Student: How does an antibody hold a largely helical surface where acidic and basic side chains sit among aromatic and aliphatic ones?

Tutor: It must cover the greasy parts while leaving buried polar groups with partners. Here that surface belongs to a RecA-dependent recombination enhancement nuclease from an uncultured Caudovirales phage. The structures and binding effects are model predictions, so experiments might show otherwise.

Student: The target sequence is: MTKSEKEYYGKLARLGCILCRQNGIKNIEDSPTEIHHIRKFGGKRENAECIPLCAYHHRLGNSSIHLLGRKGFLRYWALSEYDLLEKVQELLNDHN

The starting antibody Fv is: VH: QVQLVESGGGVVQPGRSLRLSCAASGFTLGGFFMHWIRQSPGKGLEWVAIIHPEGGDTYYADSVKGRFTISRDNSKNTLYLQMNSLRAEDTAVYYCAKQDRGPGGGYIRFDVWGQGTTVTVSS VL: DIQMTQSPSTLSTSVGDRVTITCRASQSIGSYLAWYQQKPGKAPKLLIYKASNLYSGVPSRFSGSGSGTEFTLTISSLQPDDFATYYCQQVFIQYTFGQGTKLEIK

Predicted starting complex, target first:
């Protein structure tokens, strides 16, 4: 992991879980923020499409992206990985 | 014909509780995120709560967190709002609203609303 | 928290006029904005979602535009049925409404 990637992942972690944030809460049970890599191509690491999710939304919960898969997650939340990515990018680019 | 009808409003004293109901007809409630939105004199529209189609995930506005509980009984095609420790600031018309289903989150919108039920909290 | 501010608060206008209502977000919300119309004693009705998409059954004289922090709702030729209060709503992070714009007959 490059220094640039570590710094970027740090920015993502400081946002907290984007799905929890969507609903105005902190990470469920103060769980750690994990970095979910959106599967697309074997893409470049500096430009990897990543979203921050708490452990429950990423892996452990019944509504997690890992348990539901991409289509199931969209069906469950009415929010795709790319919808969440767009919100993350908007938050990171906002200087207010 | 898709319809939502709220009931259970009334006049109550501060600190008391009320339970609102929202009956759905013309569609199966269990397929949709459902919301409570309220409209107070002078403040306009305020989102209150959301519940997942299957009932497991709920979220609240800070102003009601810890006092209000959204729930659903999909077998009765009905949404509920339990309002505890009511305050004067909770005086409003309460609407239930259906979140329309579509591809992606950019399509979040409330396409069907009930006519509202009035809650007045006063001494 | 994302604050939504509408202007003007009240607009007096005549049938046939072109009307523009503005909504401003306290931070960028991309295009995650909806517009609603509400008449007295009735629930809000959805007009526009994702800033510019006309909801089914809404007359084509309604249009929406903008992204980021500045959004407009336009009525190209005002009809008598359009006198109402209009609300914007951000759905970027949570669900916050503007305070409303009341459209009155001059």
């Amino acid at each position: 992991m490059t220094k640039s990637e570590k710094e970027y992942y740090g920015k993502l972690a400081r946002l907290g879980c984007i799905l929890c944030r969507q609903n105005g809460i902190k990470n469920i049970e103060d769980s750690p923020t994990e970095i979910h890599h959106i599967r697309k191509f074997g893409g470049k690491r500096e430009n990897a499409e990543c979203i921050p999710l708490c452990a429950y939304h990423h892996r452990l919960g019944n509504s997690s992206i890992h348990l539901l898969g991409r289509k199931g997650f969209l069906r469950y939340w009415a929010l795709s990985e790319y919808d969440l990515l767009e919100k993350v990018q908007e938050l990171l680019n906002d200087h207010n | 014909q898709v319809q939502l009808v709220e009931s259970g409003g009334g006049v109550v004293q501060p600190g008391r509780s009320l339970r609102l109901s929202c009956a759905a007809s013309g569609f199966t409630l269990g397929g949709f995120f459902m919301h409570w939105i309220r409209q107070s004199p002078g403040k306009g529209l305020e989102w209150v709560a959301i519940i997942h189609p299957e009932g497991g995930d709920t979220y609240y506005a800070d102003s009601v967190k810890g006092r209000f509980t959204i729930s659903r009984d999909n077998s009765k095609n009905t949404l509920y709002l339990q309002m505890n420790s009511l305050r004067a600031e909770d005086t409003a018309v309460y609407y239930c609203a259906k979140q329309d289903r579509g591809p992606g989150g950019g399509y979040i919108r409330f396409d069907v609303w009930g006519q509202g039920t009035t809650v007045t909290v006063s001494s | 928290d994302i604050q939504m501010t509408q202007s003007p608060s009240t607009l007096s206008t005549s049938v046939g006029d072109r009307v523009t209502i503005t909504c401003r977000a306290s931070q960028s919300i991309g295009s995650y904005l909806a517009w609603y119309q509400q008449k007295p004693g009735k629930a809000p009705k959805l007009l526009i979602y994702k800033a510019s998409n006309l909801y089914s059954g809404v007359p084509s004289r309604f249009s929406g535009s903008g992204s980021g922090t500045e959004f407009t709702l336009t009525i190209s030729s005002l009809q008598p049925d359009d006198f109402a209060t209009y609300y914007c709503q951000q759905v970027f992070i949570q669900y916050t409404f503007g305070q409303g714009t009341k459209l009155e007959i001059k």

Numbering is sequential along each chain. H: and L: mark heavy and light chain residues, and unprefixed residues are the target's. Each mutant is built on and compared with the baseline, the best design so far.

What happens with H:aspartate 57 to valine and L:phenylalanine 92 to proline?

Tutor: H:Asp57 hydrogen-bonds to Tyr76 and touches Trp77. L:Phe92 lies against Lys87, Glu90 and Leu91, its backbone bonding to Lys87. Predicted affinity decreases sharply. The antibody binds differently, with valine on Ile28 and proline on Gly24, perhaps because two anchors vanish together.

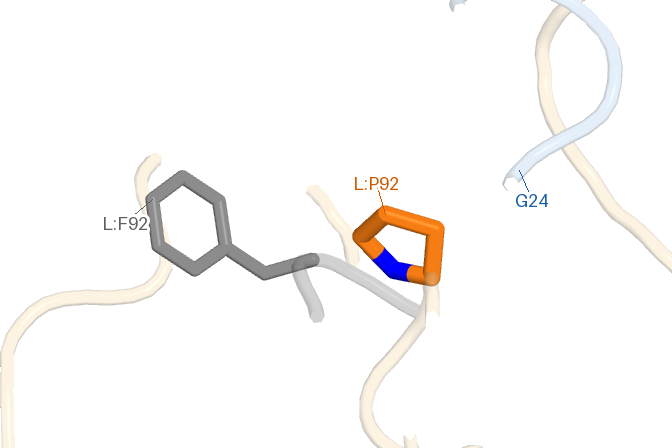
L:phenylalanine 92 to proline near Gly24, with old side chains gray, new ones orange and target residues blue. The close-ups each come from a single predicted structure, whose polar contacts are dashed; a bond that most other predictions lack is treated as absent in the text.

Student: And H:glycine 104 to tyrosine, H:isoleucine 108 to leucine and L:phenylalanine 92 to tyrosine?

Tutor: H:Gly104 grazes Leu74 and Asp83, H:Ile108 grazes Leu79, and L:Phe92 covers Leu91 and its neighbors. Computed binding goes far down. No reliable pose emerges, so contacts cannot explain why.

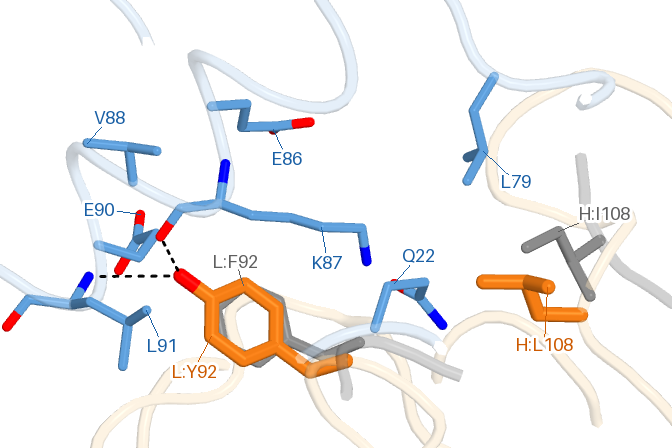
L:phenylalanine 92 to tyrosine and H:isoleucine 108 to leucine, with Leu79, Lys87 and Leu91.

Student: What about L:glutamine 27 to valine with L:serine 28 to aspartate?

Tutor: L:Gln27 brushes Leu91 and Asp94, while L:Ser28 hydrogen-bonds to Glu90. The modelled interaction gets much weaker. The pose is uncertain, though aspartate beside Glu90 could be repelled.

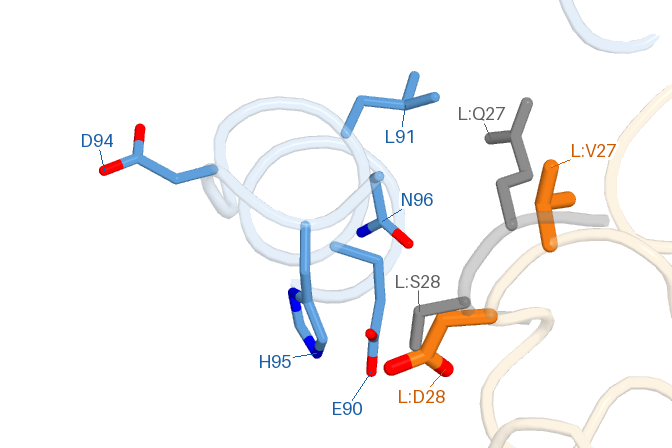
L:serine 28 to aspartate and L:glutamine 27 to valine, near Glu90 and Asp94.

Student: Suppose we take L:phenylalanine 92 to asparagine and L:glutamine 94 to histidine?

Tutor: L:Phe92 rests on the Lys87 helix, and L:Gln94 pairs backbones with Gln22 and touches Asn23 and Gly24. The predicted effect is negative. Asparagine bonds to Arg21, histidine pairs backbones with Gly24 instead, and L:Ser28 loses Glu90. The light chain seems to slip.

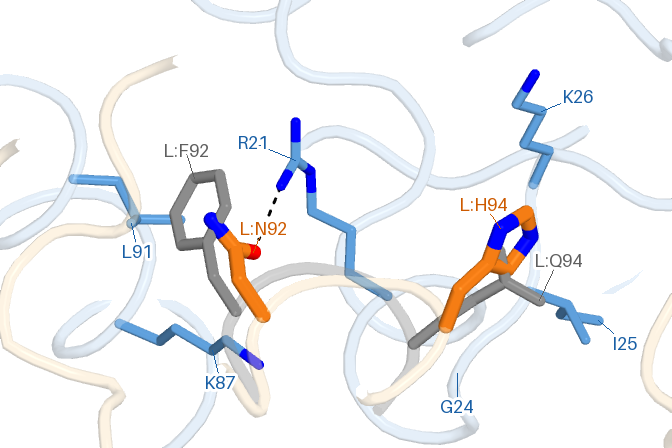
L:phenylalanine 92 to asparagine and L:glutamine 94 to histidine, with Arg21, Gly24 and Leu91.

Student: How about H:histidine 52 to alanine and H:tyrosine 59 to isoleucine?

Tutor: H:His52 sits against Tyr76 and bonds to its backbone; H:Tyr59 covers Asn23 and Ile25. This pair is predicted to weaken binding. Isoleucine keeps both contacts, but alanine scarcely reaches Tyr76, and H:Asp57 loses its bond there too. That polar loss may be the cost.

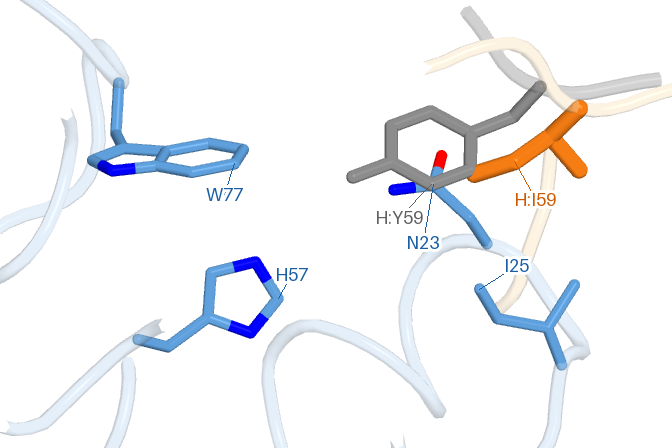
H:tyrosine 59 to isoleucine, with Asn23, Ile25 and Trp77.

Student: And H:glycine 105 to tyrosine with L:tyrosine 32 to tryptophan?

Tutor: H:Gly105 skims Ala78 and Asp83. L:Tyr32 bonds to Glu86 and lies against it and Lys87. Predicted affinity increases, making this the baseline. Tryptophan keeps those contacts and adds Leu79 and Asp83, H:Tyr105 reaches Leu74, and H:Ile108 settles on Leu79. Broader nonpolar burial probably helps, though neither substitution is isolated.

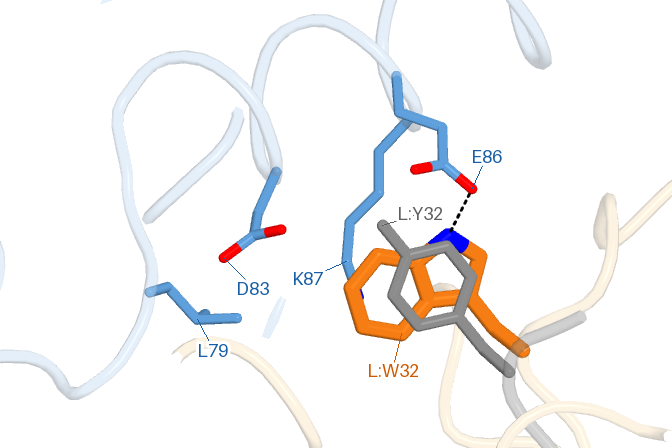
L:tyrosine 32 to tryptophan, with Leu79, Asp83, Glu86 and Lys87.

Student: What of H:glycine 104 to aspartate, L:valine 91 to serine and L:isoleucine 93 to leucine?

Tutor: H:Gly104 has no stable partner, L:Val91 bonds through its backbone to Gln22 and Lys87, and L:Ile93 touches Arg21. The modelled interaction gets stronger, so all three join the baseline. Aspartate finds no partner, serine keeps only the Lys87 bond, and leucine stays on Arg21. The benefit may be indirect: H:Tyr59 now bonds to Asn23, H:Tyr105 touches Ala78, and Glu86 trades L:Trp32 and L:Lys50 for H:Tyr107 as its polar partner.

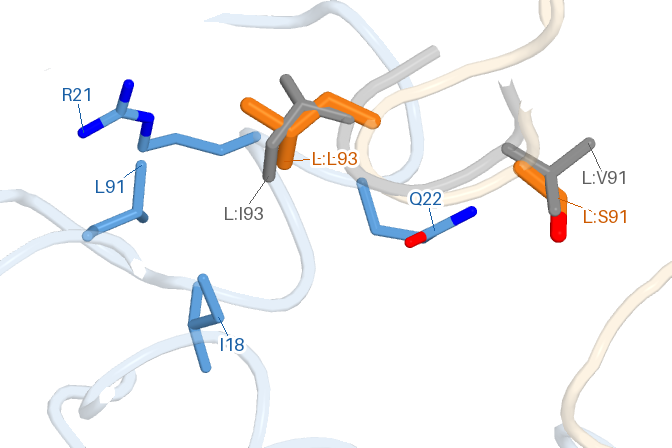
L:isoleucine 93 to leucine and L:valine 91 to serine, near Arg21 and Gln22.

Student: Then H:tyrosine 107 to phenylalanine, L:serine 28 to isoleucine and L:leucine 93 to isoleucine?

Tutor: The hydroxyls of H:Tyr107 and L:Ser28 serve Glu86 and Glu90, and L:Leu93 meets Arg21. Computed binding goes down steeply. The Arg21 contact survives, but phenylalanine disengages and L:Ile28 merely rests on Glu90 and Asp94. Depriving carboxylates of donors is a likely cause, although L:Trp32 bonds to Glu86 again.

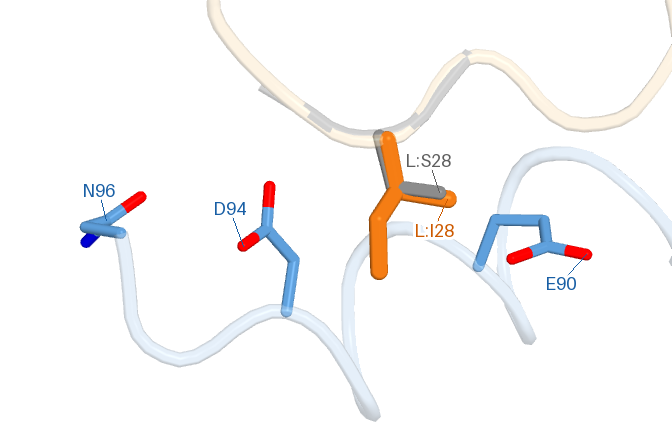
L:serine 28 to isoleucine, beside Glu90 and Asp94.

Student: What about H:glutamine 99 to lysine and L:serine 28 to threonine?

Tutor: H:Gln99 brushes Ala78; L:Ser28 bonds to Glu90 and, by its backbone, Asp94. Predicted affinity decreases. Lysine still only brushes Ala78, and threonine keeps the Glu90 bond but not the Asp94 one. H:Arg109 also ends up near Lys87, possibly adding repulsion.

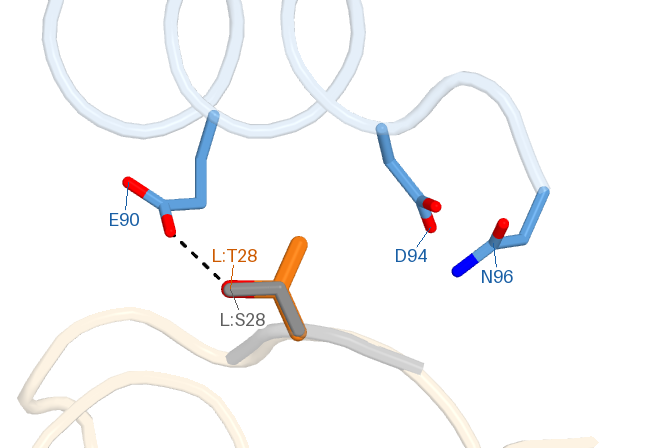
L:serine 28 to threonine, beside Glu90 and Asp94.

Student: And H:isoleucine 108 to phenylalanine with L:phenylalanine 92 to threonine?

Tutor: H:Ile108 lightly contacts Gln22 and Leu79, while L:Phe92 spans Lys87, Glu90 and Leu91. The predicted effect is strongly negative. H:Phe108 gains packing on Leu79, but threonine retains only the backbone bond, suggesting that the lost ring matters more.

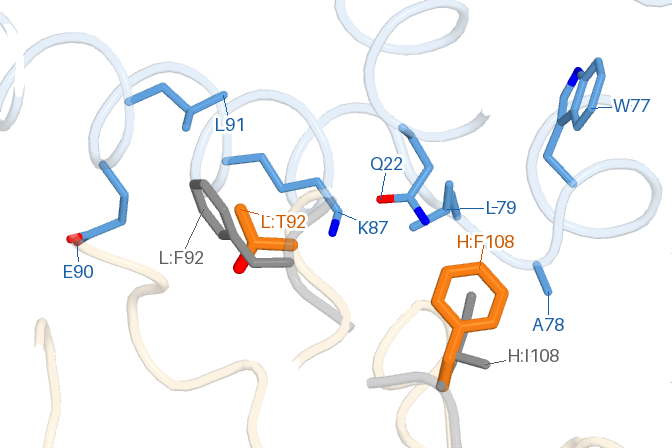
L:phenylalanine 92 to threonine and H:isoleucine 108 to phenylalanine, with Leu79, Lys87 and Leu91.

Student: Suppose H:glycine 106 to proline accompanies L:glycine 30 to tyrosine?

Tutor: H:Gly106 skims Ala78, Leu79 and Asp83, and L:Gly30 skims Glu90. They are predicted to weaken binding greatly. Without a dependable pose, crowding or backbone strain is only a guess.

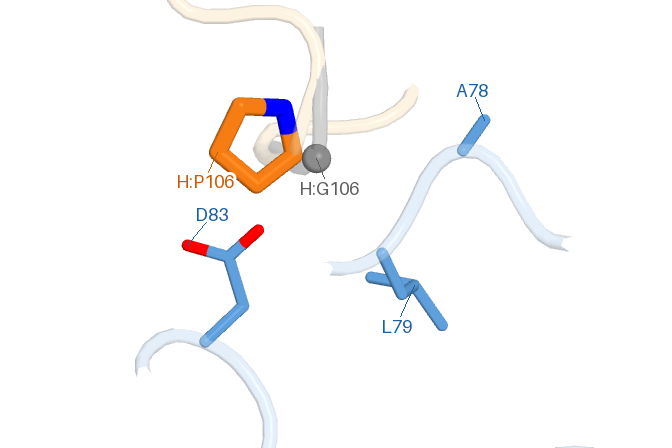
H:glycine 106 to proline, near Ala78, Leu79 and Asp83.

Student: How about H:histidine 52 to leucine, H:tyrosine 59 to leucine and L:serine 28 to threonine?

Tutor: These residues hydrogen-bond to Tyr76, Asn23 and Glu90 respectively, and H:Tyr59 also covers Ile25 and Trp77. The modelled interaction gets far weaker. Threonine again keeps its Glu90 bond. The leucines touch Tyr76 and Asn23 without bonding, and H:Leu59 misses Ile25 and Trp77, so greasy bulk seems a poor replacement.

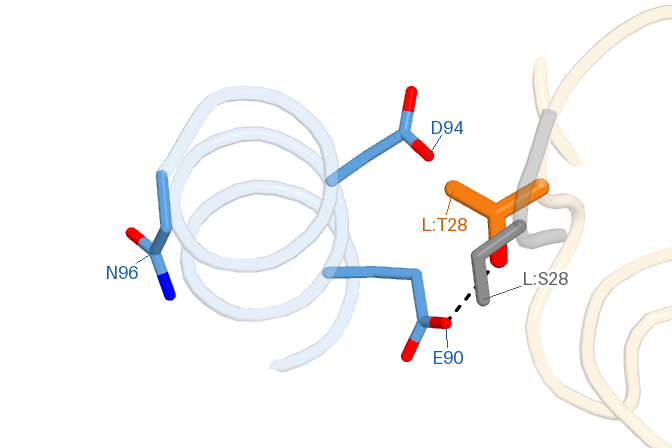
L:serine 28 to threonine, with Glu90, Asp94 and Asn96.

Student: And H:glutamate 54 to tyrosine with L:tryptophan 32 to glutamate?

Tutor: H:Glu54 hardly reaches Tyr76, whereas L:Trp32 lies across Asp83, Glu86 and Lys87. Predicted affinity decreases markedly. No convincing pose forms; exchanging a broad ring for an acid beside two acids is a plausible reason.

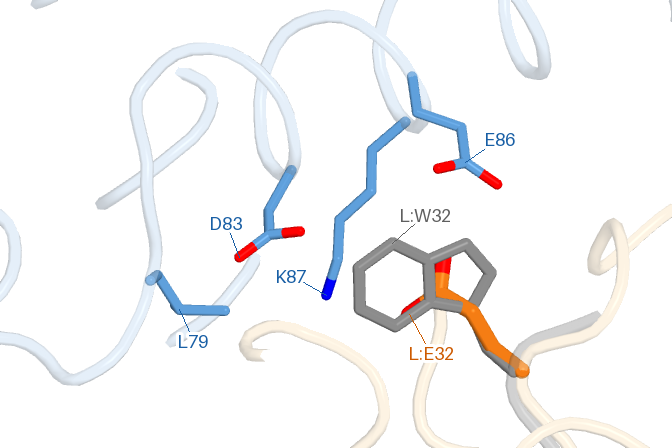
L:tryptophan 32 to glutamate, with Asp83, Glu86 and Lys87.

Student: What about L:phenylalanine 92 to tyrosine and L:tyrosine 95 to aspartate?

Tutor: L:Phe92 occupies its patch by Leu91, and L:Tyr95 grazes Gln22. Computed binding goes down a long way. The pose shifts, L:Tyr92 bonds to Arg21, and aspartate grazes Gly24. The added hydroxyl may suit the old patch poorly, though losing L:Tyr95 could also unsettle the loop.

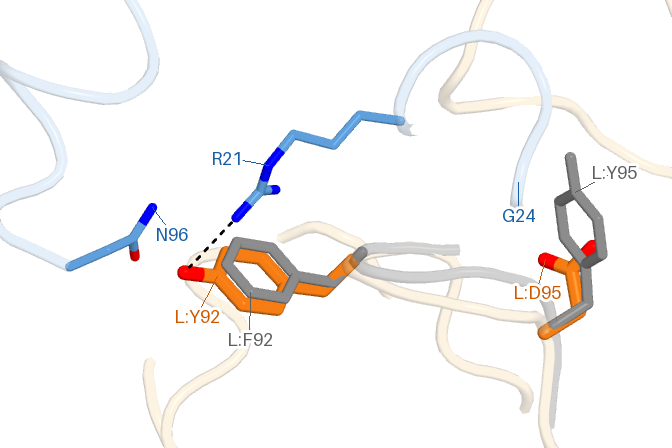
L:phenylalanine 92 to tyrosine and L:tyrosine 95 to aspartate, near Arg21 and Gly24.

Student: Then H:phenylalanine 33 to proline, H:aspartate 104 to threonine and H:tyrosine 105 to glycine?

Tutor: H:Phe33 touches Trp77 and Ala78, H:Asp104 has no lasting contact, and H:Tyr105 touches Leu74 and Ala78. Predicted affinity is about unchanged, and the baseline stays. Proline keeps Ala78, while threonine and glycine just brush the target. New packing by H:His52 on Trp77 and H:Pro53 on Tyr76 may compensate.

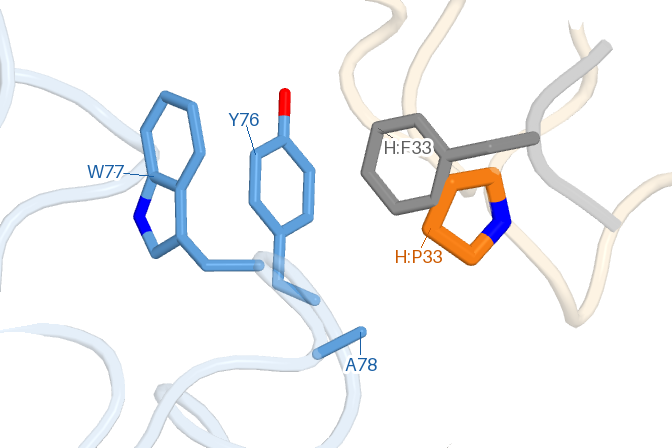
H:phenylalanine 33 to proline, with Tyr76, Trp77 and Ala78.

Student: And H:tyrosine 59 to histidine with L:glycine 30 to glutamate?

Tutor: H:Tyr59 spans Asn23, Ile25 and Trp77; L:Gly30 just meets Glu90. The predicted effect is negative and large. Histidine keeps only Asn23, and glutamate presses against Glu86 and Glu90, where repulsion probably compounds the lost packing.

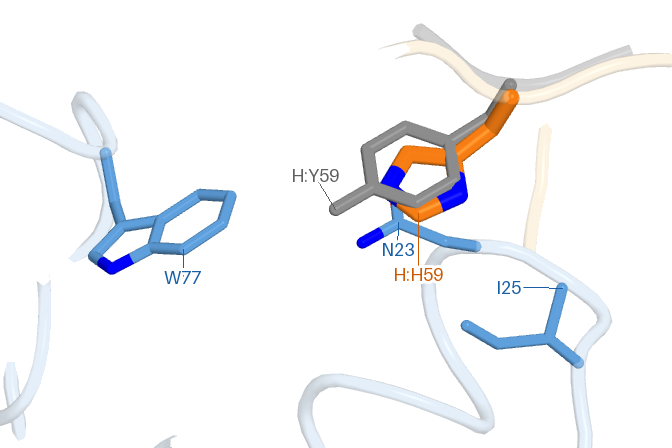
H:tyrosine 59 to histidine, with Asn23, Ile25 and Trp77.

Student: What of L:serine 91 to alanine and L:leucine 93 to asparagine?

Tutor: The L:Ser91 backbone bonds to Lys87, and L:Leu93 leans on Arg21. The modelled interaction gets weaker. Alanine preserves the bond, but asparagine only skims Arg21 and Gln22, suggesting that arginine's long stem prefers a nonpolar neighbor.

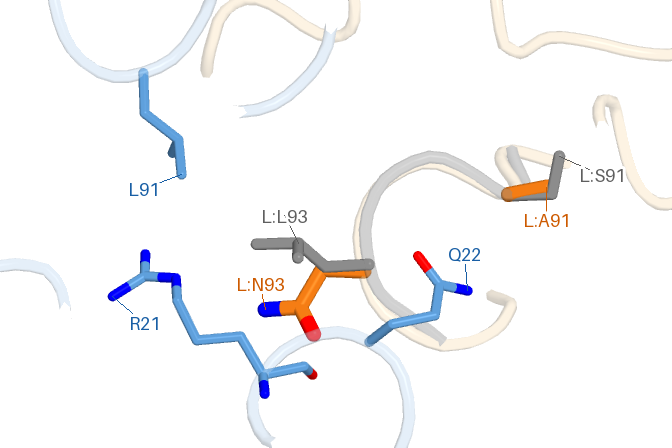
L:leucine 93 to asparagine and L:serine 91 to alanine, near Arg21 and Gln22.

Student: How about H:tyrosine 105 to histidine, H:tyrosine 107 to lysine and L:glutamine 94 to phenylalanine?

Tutor: H:Tyr105 touches Leu74 and Ala78, H:Tyr107 bonds to Glu86, and L:Gln94 bonds to the backbones of Gln22 and Asn23. Computed binding goes down heavily. Histidine bonds to the Ala78 backbone and lysine forms a salt bridge with Glu86, but phenylalanine loses both of glutamine's bonds, which may outweigh those gains.

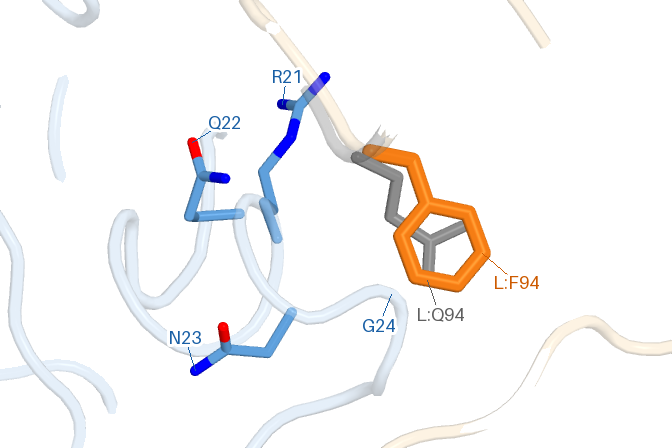
L:glutamine 94 to phenylalanine, with Gln22, Asn23 and Gly24.

Student: Which design is best overall?

Tutor: The baseline carrying H:Asp104, H:Tyr105, L:Trp32, L:Ser91 and L:Leu93. Its predicted affinity is far above the start's, and its interface is modelled confidently.

Its sequence is: VH: QVQLVESGGGVVQPGRSLRLSCAASGFTLGGFFMHWIRQSPGKGLEWVAIIHPEGGDTYYADSVKGRFTISRDNSKNTLYLQMNSLRAEDTAVYYCAKQDRGPDYGYIRFDVWGQGTTVTVSS VL: DIQMTQSPSTLSTSVGDRVTITCRASQSIGSWLAWYQQKPGKAPKLLIYKASNLYSGVPSRFSGSGSGTEFTLTISSLQPDDFATYYCQQSFLQYTFGQGTKLEIK

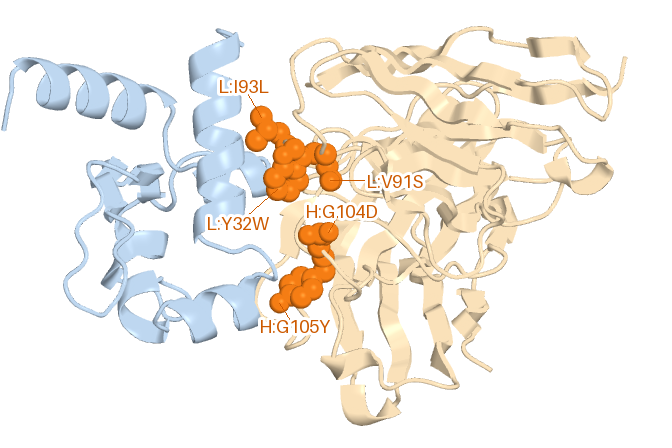
The final complex, with the target pale blue, the binder pale orange and side chains differing from the start as orange spheres.

Student: What does this target want?

Tutor: Substitutions came in groups, so single positions remain inferences. Along the Asp83 to Asp94 helix, the predictions favor a broad aromatic at L:32, phenylalanine at L:92, and hydroxyl donors at L:28 and H:107, preferably serine and tyrosine. Around Arg21 to Ile25, they favor an aliphatic side chain at L:93, glutamine at L:94 and tyrosine at H:59. Tyr76 suits the hydrogen-bonding pair H:His52 and H:Asp57, while H:33, H:104 and H:105 look more tolerant. They disfavor acids at L:28, L:30 and L:32, replacing the glycines at L:30 and H:106, and trading hydrogen bonds for nonpolar bulk.